# Fitting an antibody Fv to a family I36 peptidase inhibitor

The target is a peptidase inhibitor family I36 protein from Streptosporangiaceae, possibly a single domain of it. The site lies mostly on β-strands, where arginine and lysine sit among aromatic rings, small polar residues and a glutamate. A binder has to cover this mixed surface while compensating the charged and polar groups for the water they lose.

Target sequence: MTSIKRMLQLAAMGGALAAGVTVLPATAAHAANNCDGTYTTYTYEVFCYTSDWDEFRAKVRCYKIGSSSYTTRYGAWTRVGTARSVAKCTTSEEPASGSWLFRNV

Starting Fv: VH: EVQLVQSGAEVKKPGESLKISCKGSGYTFTNNEIGWVRQMPGKGLEWMGYIFAGRSLTRYSEKFKVQVTISADKSISTAYLQWSSLKASDTAMYYCARDGGGTGFSNALAVWGQGTLVTVSS VL: DIVMTQTPLSLSVTPGQPASISCRSSQSLEDDEGISELHWYLQKPGQSPQLLIYEVSNRASGVPDRFSGSGSGTDFTLKISRVEAEDVGVYYCMQDSKNPYTFGQGTKVEIK

The two are predicted to dock like this:
């Protein structure tokens, strides 16, 4: 459970480290979590470029059509910067409320 | 910076209609749900429902399902809460809140508007 | 609907002392992966609510490490290791495991 949260979250943009603008008190390490999530018809797909964490996974709520009932489904744990994590609904469900989770390994 | 800015306080009479707004900025509006939360004077928080504008999905607490309409206009990144006929019991503070998608806070309500006070005098 | 029950409803704390707030759900908040969809919010006087803890134990950005969350299934706890004056307000647990999402009644924390 050792959290990197004590490291000052430099909610700053990732890539700023090597900007050559060394004036910054900012450290080279970026705390920013830079991820994108995208819906398809039955999936939610997440890619994280950079993060303080080692891995991420997609999370999505799969709503039964015409209902407020849903099942939460997850993509695989995926190393930051390497691939998409894809959470899949069934063909009788619609994805909504997509998000992602982080962990260290 | 992600922000939600709500429309100003309203003073209305029973039977009147009302539409209050919540404008999002600093993120892609269609990537997150916007929920509405009621707080009656001196009372706790009540989730009313949400809209996920990216797929035009709206879900309601059953308590509020026939009392309000939740909608959005994607072109101006704005969500709405609307009554067709206000009652004195609708007097409350109304918050909009955005889920944590895109910030790593999972589905938790990570960003909150400043609130819109609605007063309906009987 | 999942009922969220907080205890105590009011808590008066000497500055620097610990505080603990319990939240119990009427049914399990765990999803198929064992993750409980339980979050904690603070509403300071005159302010909007703010996220403190998400998914039981993860502190939101900027939340001091004197705040911690624990629990699983139906029983959850928020702890403040040393209460400070800025911690005054109403604390809410909230579940989004099932629609409708529901809050606890709130726990008012005051300095005595």
């Amino acid at each position: 459970m050792t959290s990197i949260k004590r490291m000052l979250q430099l909610a700053a943009m990732g890539g700023a480290l090597a900007a050559g603008v060394t004036v910054l008190p900012a450290t080279a390490a970026h705390a920013a979590n830079n991820c994108d999530g995208t819906y398809t018809t039955y999936t939610y797909e997440v890619f994280c470029y950079t993060s303080d964490w080692d891995e991420f996974r997609a999370k999505v709520r799969c709503y039964k059509i015409g209902s407020s009932s849903y099942t939460t489904r997850y993509g695989a744990w995926t190393r930051v910067g390497t691939a998409r994590s894809v959470a899949k609904c069934t063909t009788s469900e619609e994805p909504a409320s997509g998000s992602w989770l982080f962990r260290n390994v | 910076e992600v922000q939600l800015v709500q429309s100003g306080a309203e003073v209305k009479k029973p039977g009147e209609s009302l539409k209050i707004s919540c404008k999002g900025s600093g993120y892609t509006f269609t990537n997150n749900e916007i929920g509405w939360v009621r707080q009656m004077p001196g009372k706790g928080l009540e989730w009313m429902g949400y809209i996920f504008a990216g797929r035009s999905l709206t879900r309601y607490s059953e308590k509020f399902k026939v009392q309000v309409t939740i909608s959005a206009d994607k072109s101006i990144s704005t969500a709405y809460l609307q009554w067709s006929s206000l009652k004195a019991s609708d007097t409350a503070m109304y918050y909009c809140a955005r889920d944590g998608g895109g910030t790593g806070f999972s589905n938790a309500l990570a960003v909150w508007g400043q609130g819109t006070l609605v007063t309906v005098s009987s | 609907d999942i009922v969220m029950t907080q205890t105590p409803l009011s808590l008066s704390v000497t500055p620097g002392q610990p505080a603990s707030i319990s939240c119990r759900s009427s049914q399990s908040l765990e999803d198929d992966e064992g993750i409980s969809e339980l979050h904690w919010y603070l509403q300071k006087p005159g302010q909007s609510p703010q996220l403190l803890i998400y998914e039981v134990s993860n502190r939101a950005s900027g939340v001091p490490d004197r705040f911690s969350g624990s629990g699983s299934g139906t029983d959850f706890t928020l702890k403040i290791s040393r209460v400070e004056a800025e911690d005054v307000g109403v604390y809410y647990c909230m579940q989004d495991s099932k629609n409708p999402y529901t809050f606890g009644q709130g726990t008012k924390v005051e300095i005595k």

Every effect reported here rests on how a structure prediction model rates the interface, so structures and outcomes alike are computed, not measured. Binder residues carry the prefix VH or VL, and residues without one belong to the target. Numbering runs sequentially along each chain and follows no antibody scheme. The baseline is the best design so far, beginning with the starting Fv.

## The VH loops, from S68 to W100

The first mutant combines VH R59G and VH G102D. In CDR-H2, VH R59 lies against Y63 and S68 and hydrogen-bonds to the S67 backbone, while VH G102 in CDR-H3 only grazes W100. The pair ranks better and becomes the baseline.

The new glycine just reaches S68, and the aspartate makes little contact with W100. The pose shifts, bringing VH F52 against S97 and breaking the hydrogen bonds from VH Y50 to Y63 and from the VL K98 backbone to Y70. Removing a long cation may let the Fv settle more comfortably on a basic surface, but the effects of the two substitutions cannot be separated.

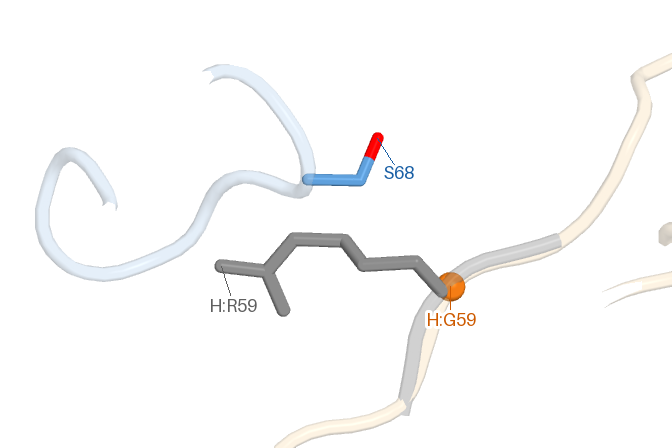
VH R59G near S68, with the old binder laid onto the new pose, the old side chain in gray, the new in orange and the target in blue. Dashes in these pictures mark polar contacts in a single prediction; the text goes by what most predictions agree on, which may be fewer bonds.

VH S106G removes a CDR-H3 hydroxyl that hydrogen-bonds to K59. This substitution is expected to help, and it is carried forward. VH G106 forms a backbone-to-backbone hydrogen bond with W100, VH D102 now rests on that tryptophan, and the VH N31 backbone bonds to Y39. Glycine probably lets the loop approach the strand more closely, while K59 still has acidic partners in VL.

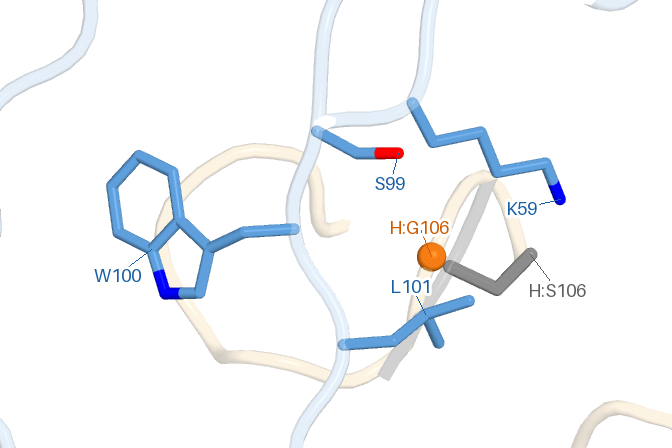
VH S106G with K59, S99, W100 and L101.

VH R55E reverses a charge in CDR-H2, where the arginine bonds to the backbones of T40 and P95 and lies along E94 and P95. The mutant ranks worse and is set aside. The glutamate sits close to E94, and the bond between VH N31 and Y39 disappears. Like charges probably repel here, and a carboxylate cannot donate hydrogen bonds to backbone carbonyls as arginine can.

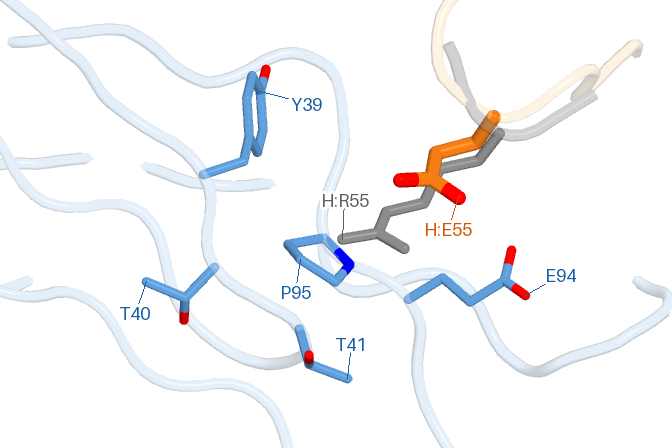
VH R55E with Y39, T40, T41, E94 and P95.

The next mutant joins VH E33M, VH T103S and VL D32S. VH E33 in CDR-H1 hydrogen-bonds to S97, whereas VH T103 in CDR-H3 and VL D32 in CDR-L1 merely brush W100 and T71, respectively. It ranks better, so all three substitutions enter the baseline.

The new contacts are faint: VH M33 with S97, VH S103 with W100 and VL S32 with T72. Elsewhere, VH Y50 gains a hydrogen bond to S68. Burying the glutamate may have cost more than its hydrogen bond repaid, though no single substitution can take the credit.

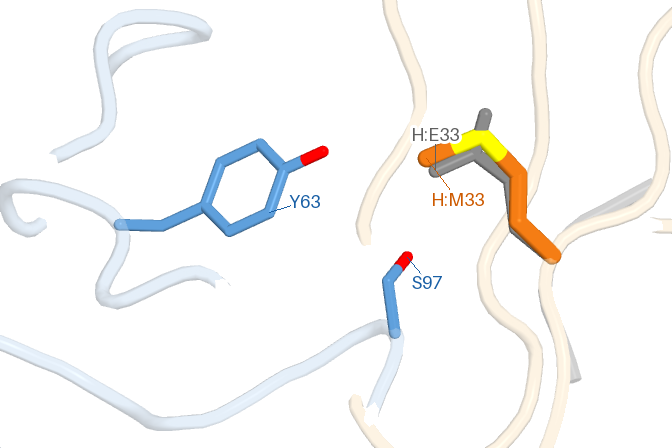
VH E33M beside Y63 and S97.

VH M33T comes with VH G101M in CDR-H3. The baseline methionine lightly touches S97, and the glycine skims G98, S99 and W100. Together the substitutions are expected to hurt, and neither is kept. VH T33 hydrogen-bonds to S97, and VH M101 lies on W100 and bonds to it through the backbone, while VH D102 loses its packing there. These added contacts do not explain the drop, although a disturbed CDR-H3 might.

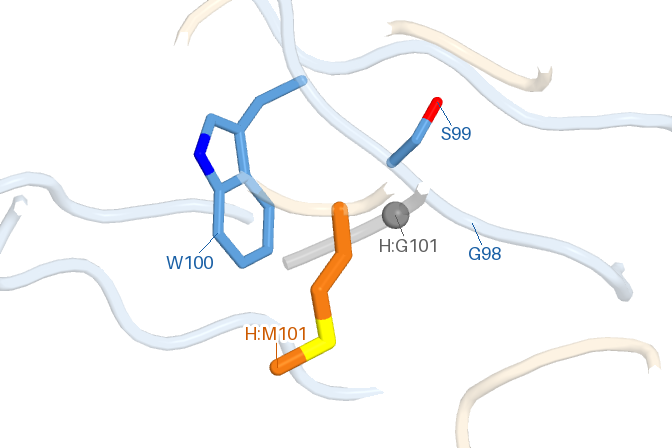
VH G101M with G98, S99 and W100.

## Around R61 and the target's tyrosines

VL Y101T shortens a CDR-L3 residue that hydrogen-bonds to R61 and leans on Y70. The mutant ranks worse than the baseline. Threonine keeps no lasting contact with the target, VH Y50 loses its packing on Y63 and its bond to S68, and VH N31 loses its bond to Y39. New backbone bonds from VH G101 and VH G106 to S99 do not make up the difference. The position seems to need tyrosine's reach and ring.

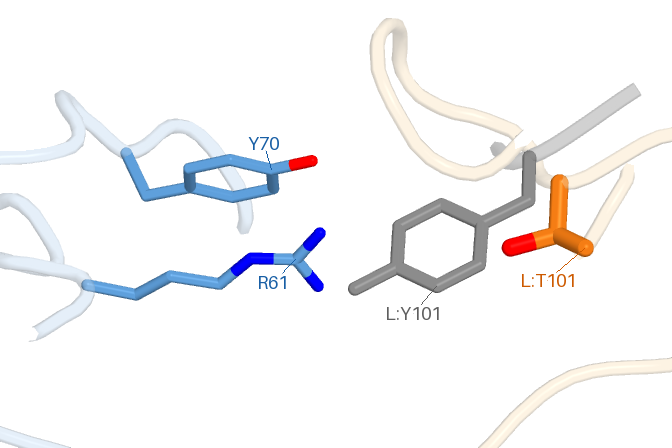
VL Y101T with R61 and Y70.

VL Y101Q changes the same partner of R61 and Y70, this time alongside VH N31G. In CDR-H1, VH N31 rests against Y39 and bonds to it through the backbone. This pair ranks far worse. In a shifted pose, both new residues barely reach those partners, VH Y50 leaves S68, and VH D102 no longer packs against W100. Glutamine is probably a poor stand-in for the ring, and weaker contact at Y39 may add to the cost.

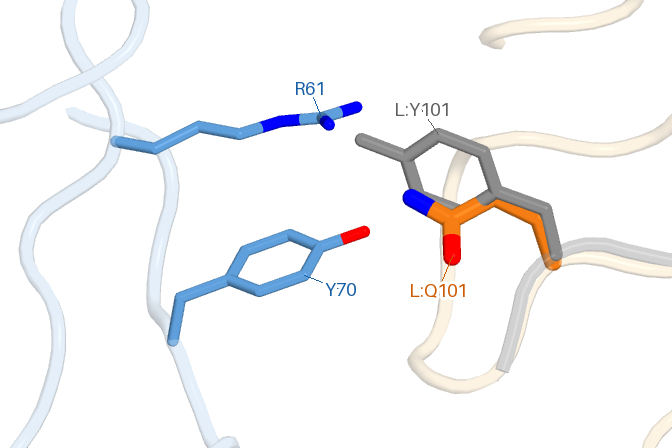
VL Y101Q with R61 and Y70, the old binder laid onto the new pose.

VH N31S, VH D102A and VL D31Y are tried together. The two VH residues lie on Y39 and W100, respectively, and VL D31 in CDR-L1 both touches and hydrogen-bonds to Y74. The combination is expected to hurt greatly.

VL Y31 covers T72 and Y74 and bonds to the T72 backbone, VH A102 stays on W100, and VH S31 hardly meets Y39. The pose moves, taking away the packing of VL E33 on Y74, VH Y50 on S68 and VH R55 on E94. The larger ring may win its contacts by displacing the rest of the Fv, but the loss at Y39 is also a plausible cause.

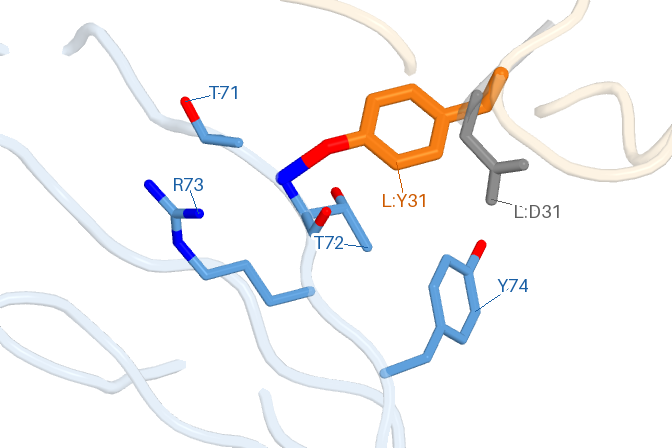
VL D31Y with T71, T72, R73 and Y74, the old binder superimposed on the new pose.

VH Y50E and VH G101T replace a CDR-H2 ring that contacts Y63 and S68 and the glycine beside G98, S99 and W100. The result ranks far below the baseline. The glutamate bonds to Y63, while the threonine presses against S97, G98 and S99 and bonds to the G98 backbone. The Fv shifts and gives up contacts with Y39, E94 and W100. Losing the ring, crowding the strand with a branched side chain, or both could be responsible.

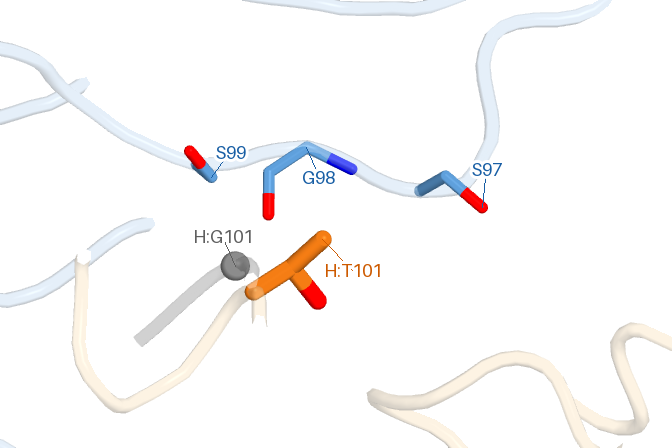
VH G101T with S97, G98 and S99.

Another mutant carries VH N31Y, VL E37Q and VL D96W. VH N31 sits on Y39, and VL E37 in CDR-L1 forms salt bridges with K59 and R61. VL D96 in CDR-L3 also pairs with R61, and its backbone bonds to R61 and Y70. The mutant ranks far worse. The model cannot place it reliably, so no new contacts can be read. Removing the countercharges around R61 is a likely cause, possibly compounded by the bulky new rings.

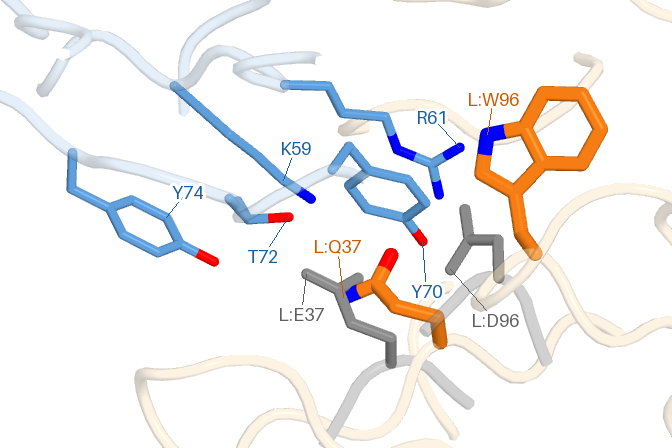
VL D96W and VL E37Q with K59, R61, Y70, T72 and Y74.

## The VL rim and the surface around S97

VL S61W and VL S97Y put aromatic rings in place of serines. VL S61 in CDR-L2 has no persistent target contact, and VL S97 in CDR-L3 only brushes Y70. The ranking is essentially unchanged, and the baseline stays. The tryptophan finds no stable partner and the tyrosine remains marginal at Y70, suggesting that these positions have room for bulk but little use for it.

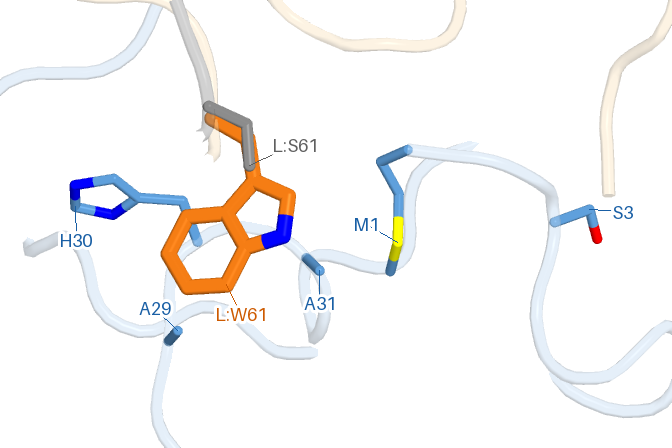
VL S61W with target residues M1, S3, A29, H30 and A31.

VH M33I exchanges the methionine that grazes S97 for a branched hydrophobe. It ranks about level with the baseline and is not adopted. Isoleucine fits against S97, which also gains hydrogen bonds from VH D99 and VH N107. Either nonpolar side chain appears to serve, and the extra contacts bring no evident benefit.

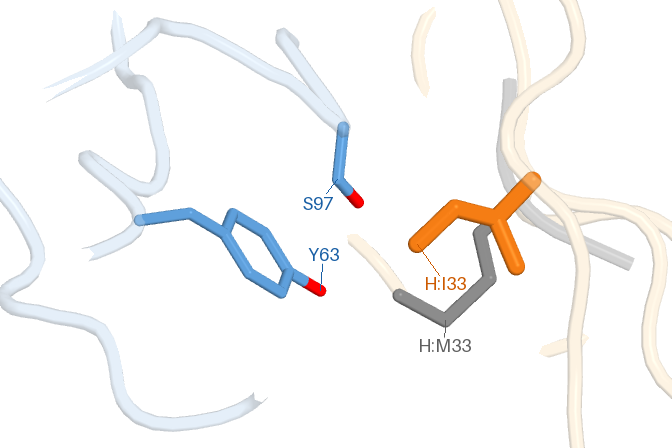
VH M33I beside Y63 and S97.

VH F52R is combined with VL S32Y and VL Y54R. VH F52 in CDR-H2 lies against Y39 and A96, while VL S32 and the framework residue VL Y54 make glancing contact with T72 and L101, respectively. These substitutions are expected to hurt substantially.

In an altered pose, VH R52 turns to bond with Y63 and S97, VL Y32 bonds to the T72 backbone, and VL R54 bonds to the W100 backbone. VH R55 gains a salt bridge to E94, but VH N31 and VH Y50 lose their hydrogen bonds. The new polar contacts probably cannot replace the aromatic packing at Y39, and extra positive charge may suit this basic face poorly.

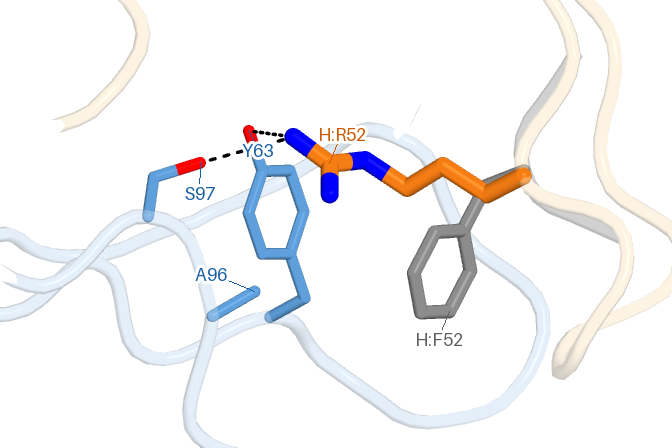
VH F52R with Y63, A96 and S97, the old binder laid onto the new pose.

## CDR-H3 and the region around K59

VH G104L, VL S61G and VL D96Y form the next mutant. VH G104 skims W100, L101 and F102, VL S61 has no regular partner, and VL D96 forms its salt bridge with R61. It ranks far worse.

The leucine rests on F102, and VL G61 remains unengaged. VL Y96 lies against R61 and keeps a backbone bond to it, but cannot form the salt bridge. As the pose shifts, VH N107 loses its bond to K59 and its packing on R61. The result suggests that R61 needs a countercharge more than a covering ring, though the leucine may also contribute.

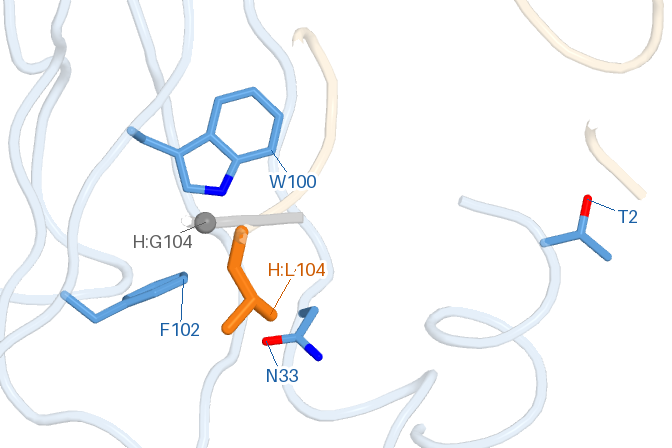
VH G104L with target residues T2, N33, W100 and F102.

VH M33E and VH G106S restore starting residues, and VH F105Y accompanies them. In the current baseline all three positions make only light contact: VH M33 with S97, VH F105 with W100 and L101, and VH G106 with K59 and S99 through L101. The mutant ranks worse. The original hydrogen bonds to S97 and K59 return, but VH Y105 has no steady partner, VH N31 loses its bond to Y39, and VH Y50 leaves S68. This fits the earlier preference for glycine at VH 106, which may owe more to size and flexibility than to any particular bond.

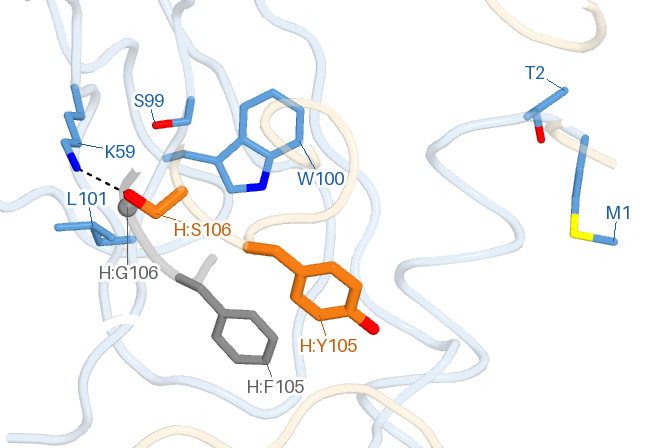
VH G106S and VH F105Y with K59, S99, W100 and L101, along with M1 and T2.

VH D99Q, VH G101W and VL E37W are introduced together. The two CDR-H3 residues lightly touch the stretch from S97 to W100, and VL E37 bridges K59 and R61. This mutant ranks far worse and yields no dependable pose. Tryptophan probably both crowds the basic pair and deprives it of a countercharge, while the other new ring may obstruct CDR-H3.

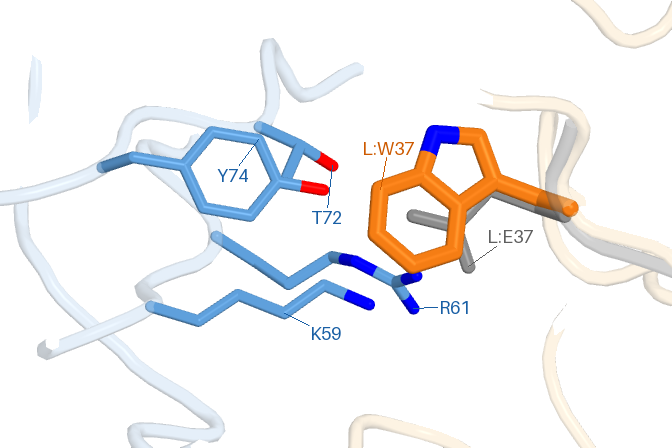
VL E37W with K59, R61, T72 and Y74, the mutant laid onto the earlier design's pose.

## CDR-H2 at Y39

VH F52W enlarges the ring that rests on Y39 and A96. The substitution is expected to hurt, and phenylalanine stays. Tryptophan retains those partners and reaches S97 as well, but the VH N31 backbone bond to Y39 is lost. The larger ring probably disturbs the fit of the neighboring CDR-H1.

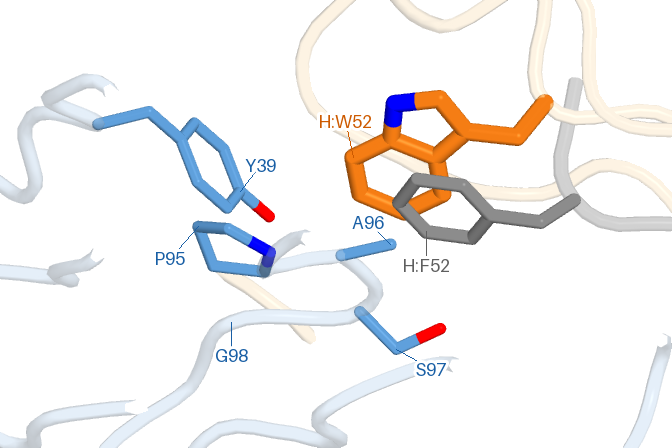
VH F52W with Y39, P95, A96, S97 and G98.

## The whole interface

The best design carries VH E33M, VH R59G, VH G102D, VH T103S, VH S106G and VL D32S. It ranks far better than the starting Fv, and its interface is predicted with confidence.

Final Fv: VH: EVQLVQSGAEVKKPGESLKISCKGSGYTFTNNMIGWVRQMPGKGLEWMGYIFAGRSLTGYSEKFKVQVTISADKSISTAYLQWSSLKASDTAMYYCARDGGDSGFGNALAVWGQGTLVTVSS VL: DIVMTQTPLSLSVTPGQPASISCRSSQSLEDSEGISELHWYLQKPGQSPQLLIYEVSNRASGVPDRFSGSGSGTDFTLKISRVEAEDVGVYYCMQDSKNPYTFGQGTKVEIK

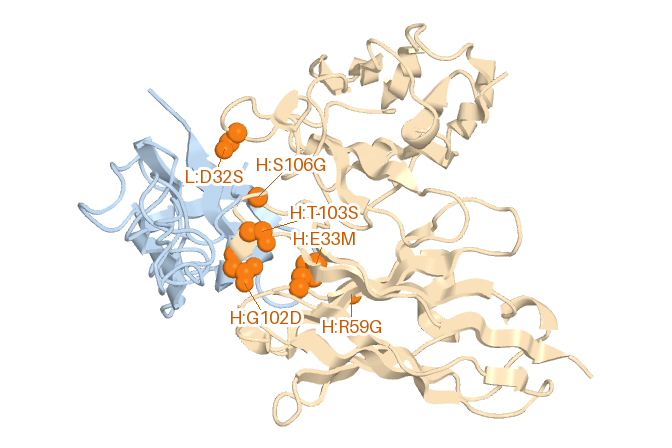
The final complex, with the target in pale blue, the binder in pale orange and the side chains that differ from the start as orange spheres.

The predictions favor an acidic VL surface facing the target's basic residues: VL E33 at R57, VL E37 at K59 and R61, VL E55 at K59 and VL D96 at R61, supported by VH N107. Every mutant that replaces VL E37 or VL D96 ranks far worse, although each also carries other substitutions.

Around this charged center, single substitutions support tyrosine at VL 101 for R61 and Y70, phenylalanine over tryptophan at VH 52, arginine over glutamate at VH 55 beside E94, and glycine over serine at VH 106. Combined substitutions point less firmly to a nonpolar residue at VH 33, where methionine and isoleucine rank alike, and to keeping VH N31, VH Y50, VL D31 and the glycines at VH 101 and VH 104.

The predictions argue against removing the acids around K59 and R61, placing a negative charge beside E94, or filling the CDR-H3 glycine positions with larger side chains. They also discourage buying a new local contact at the expense of established ones, especially the VH N31 backbone bond to Y39, which many of the lower-ranked mutants lose.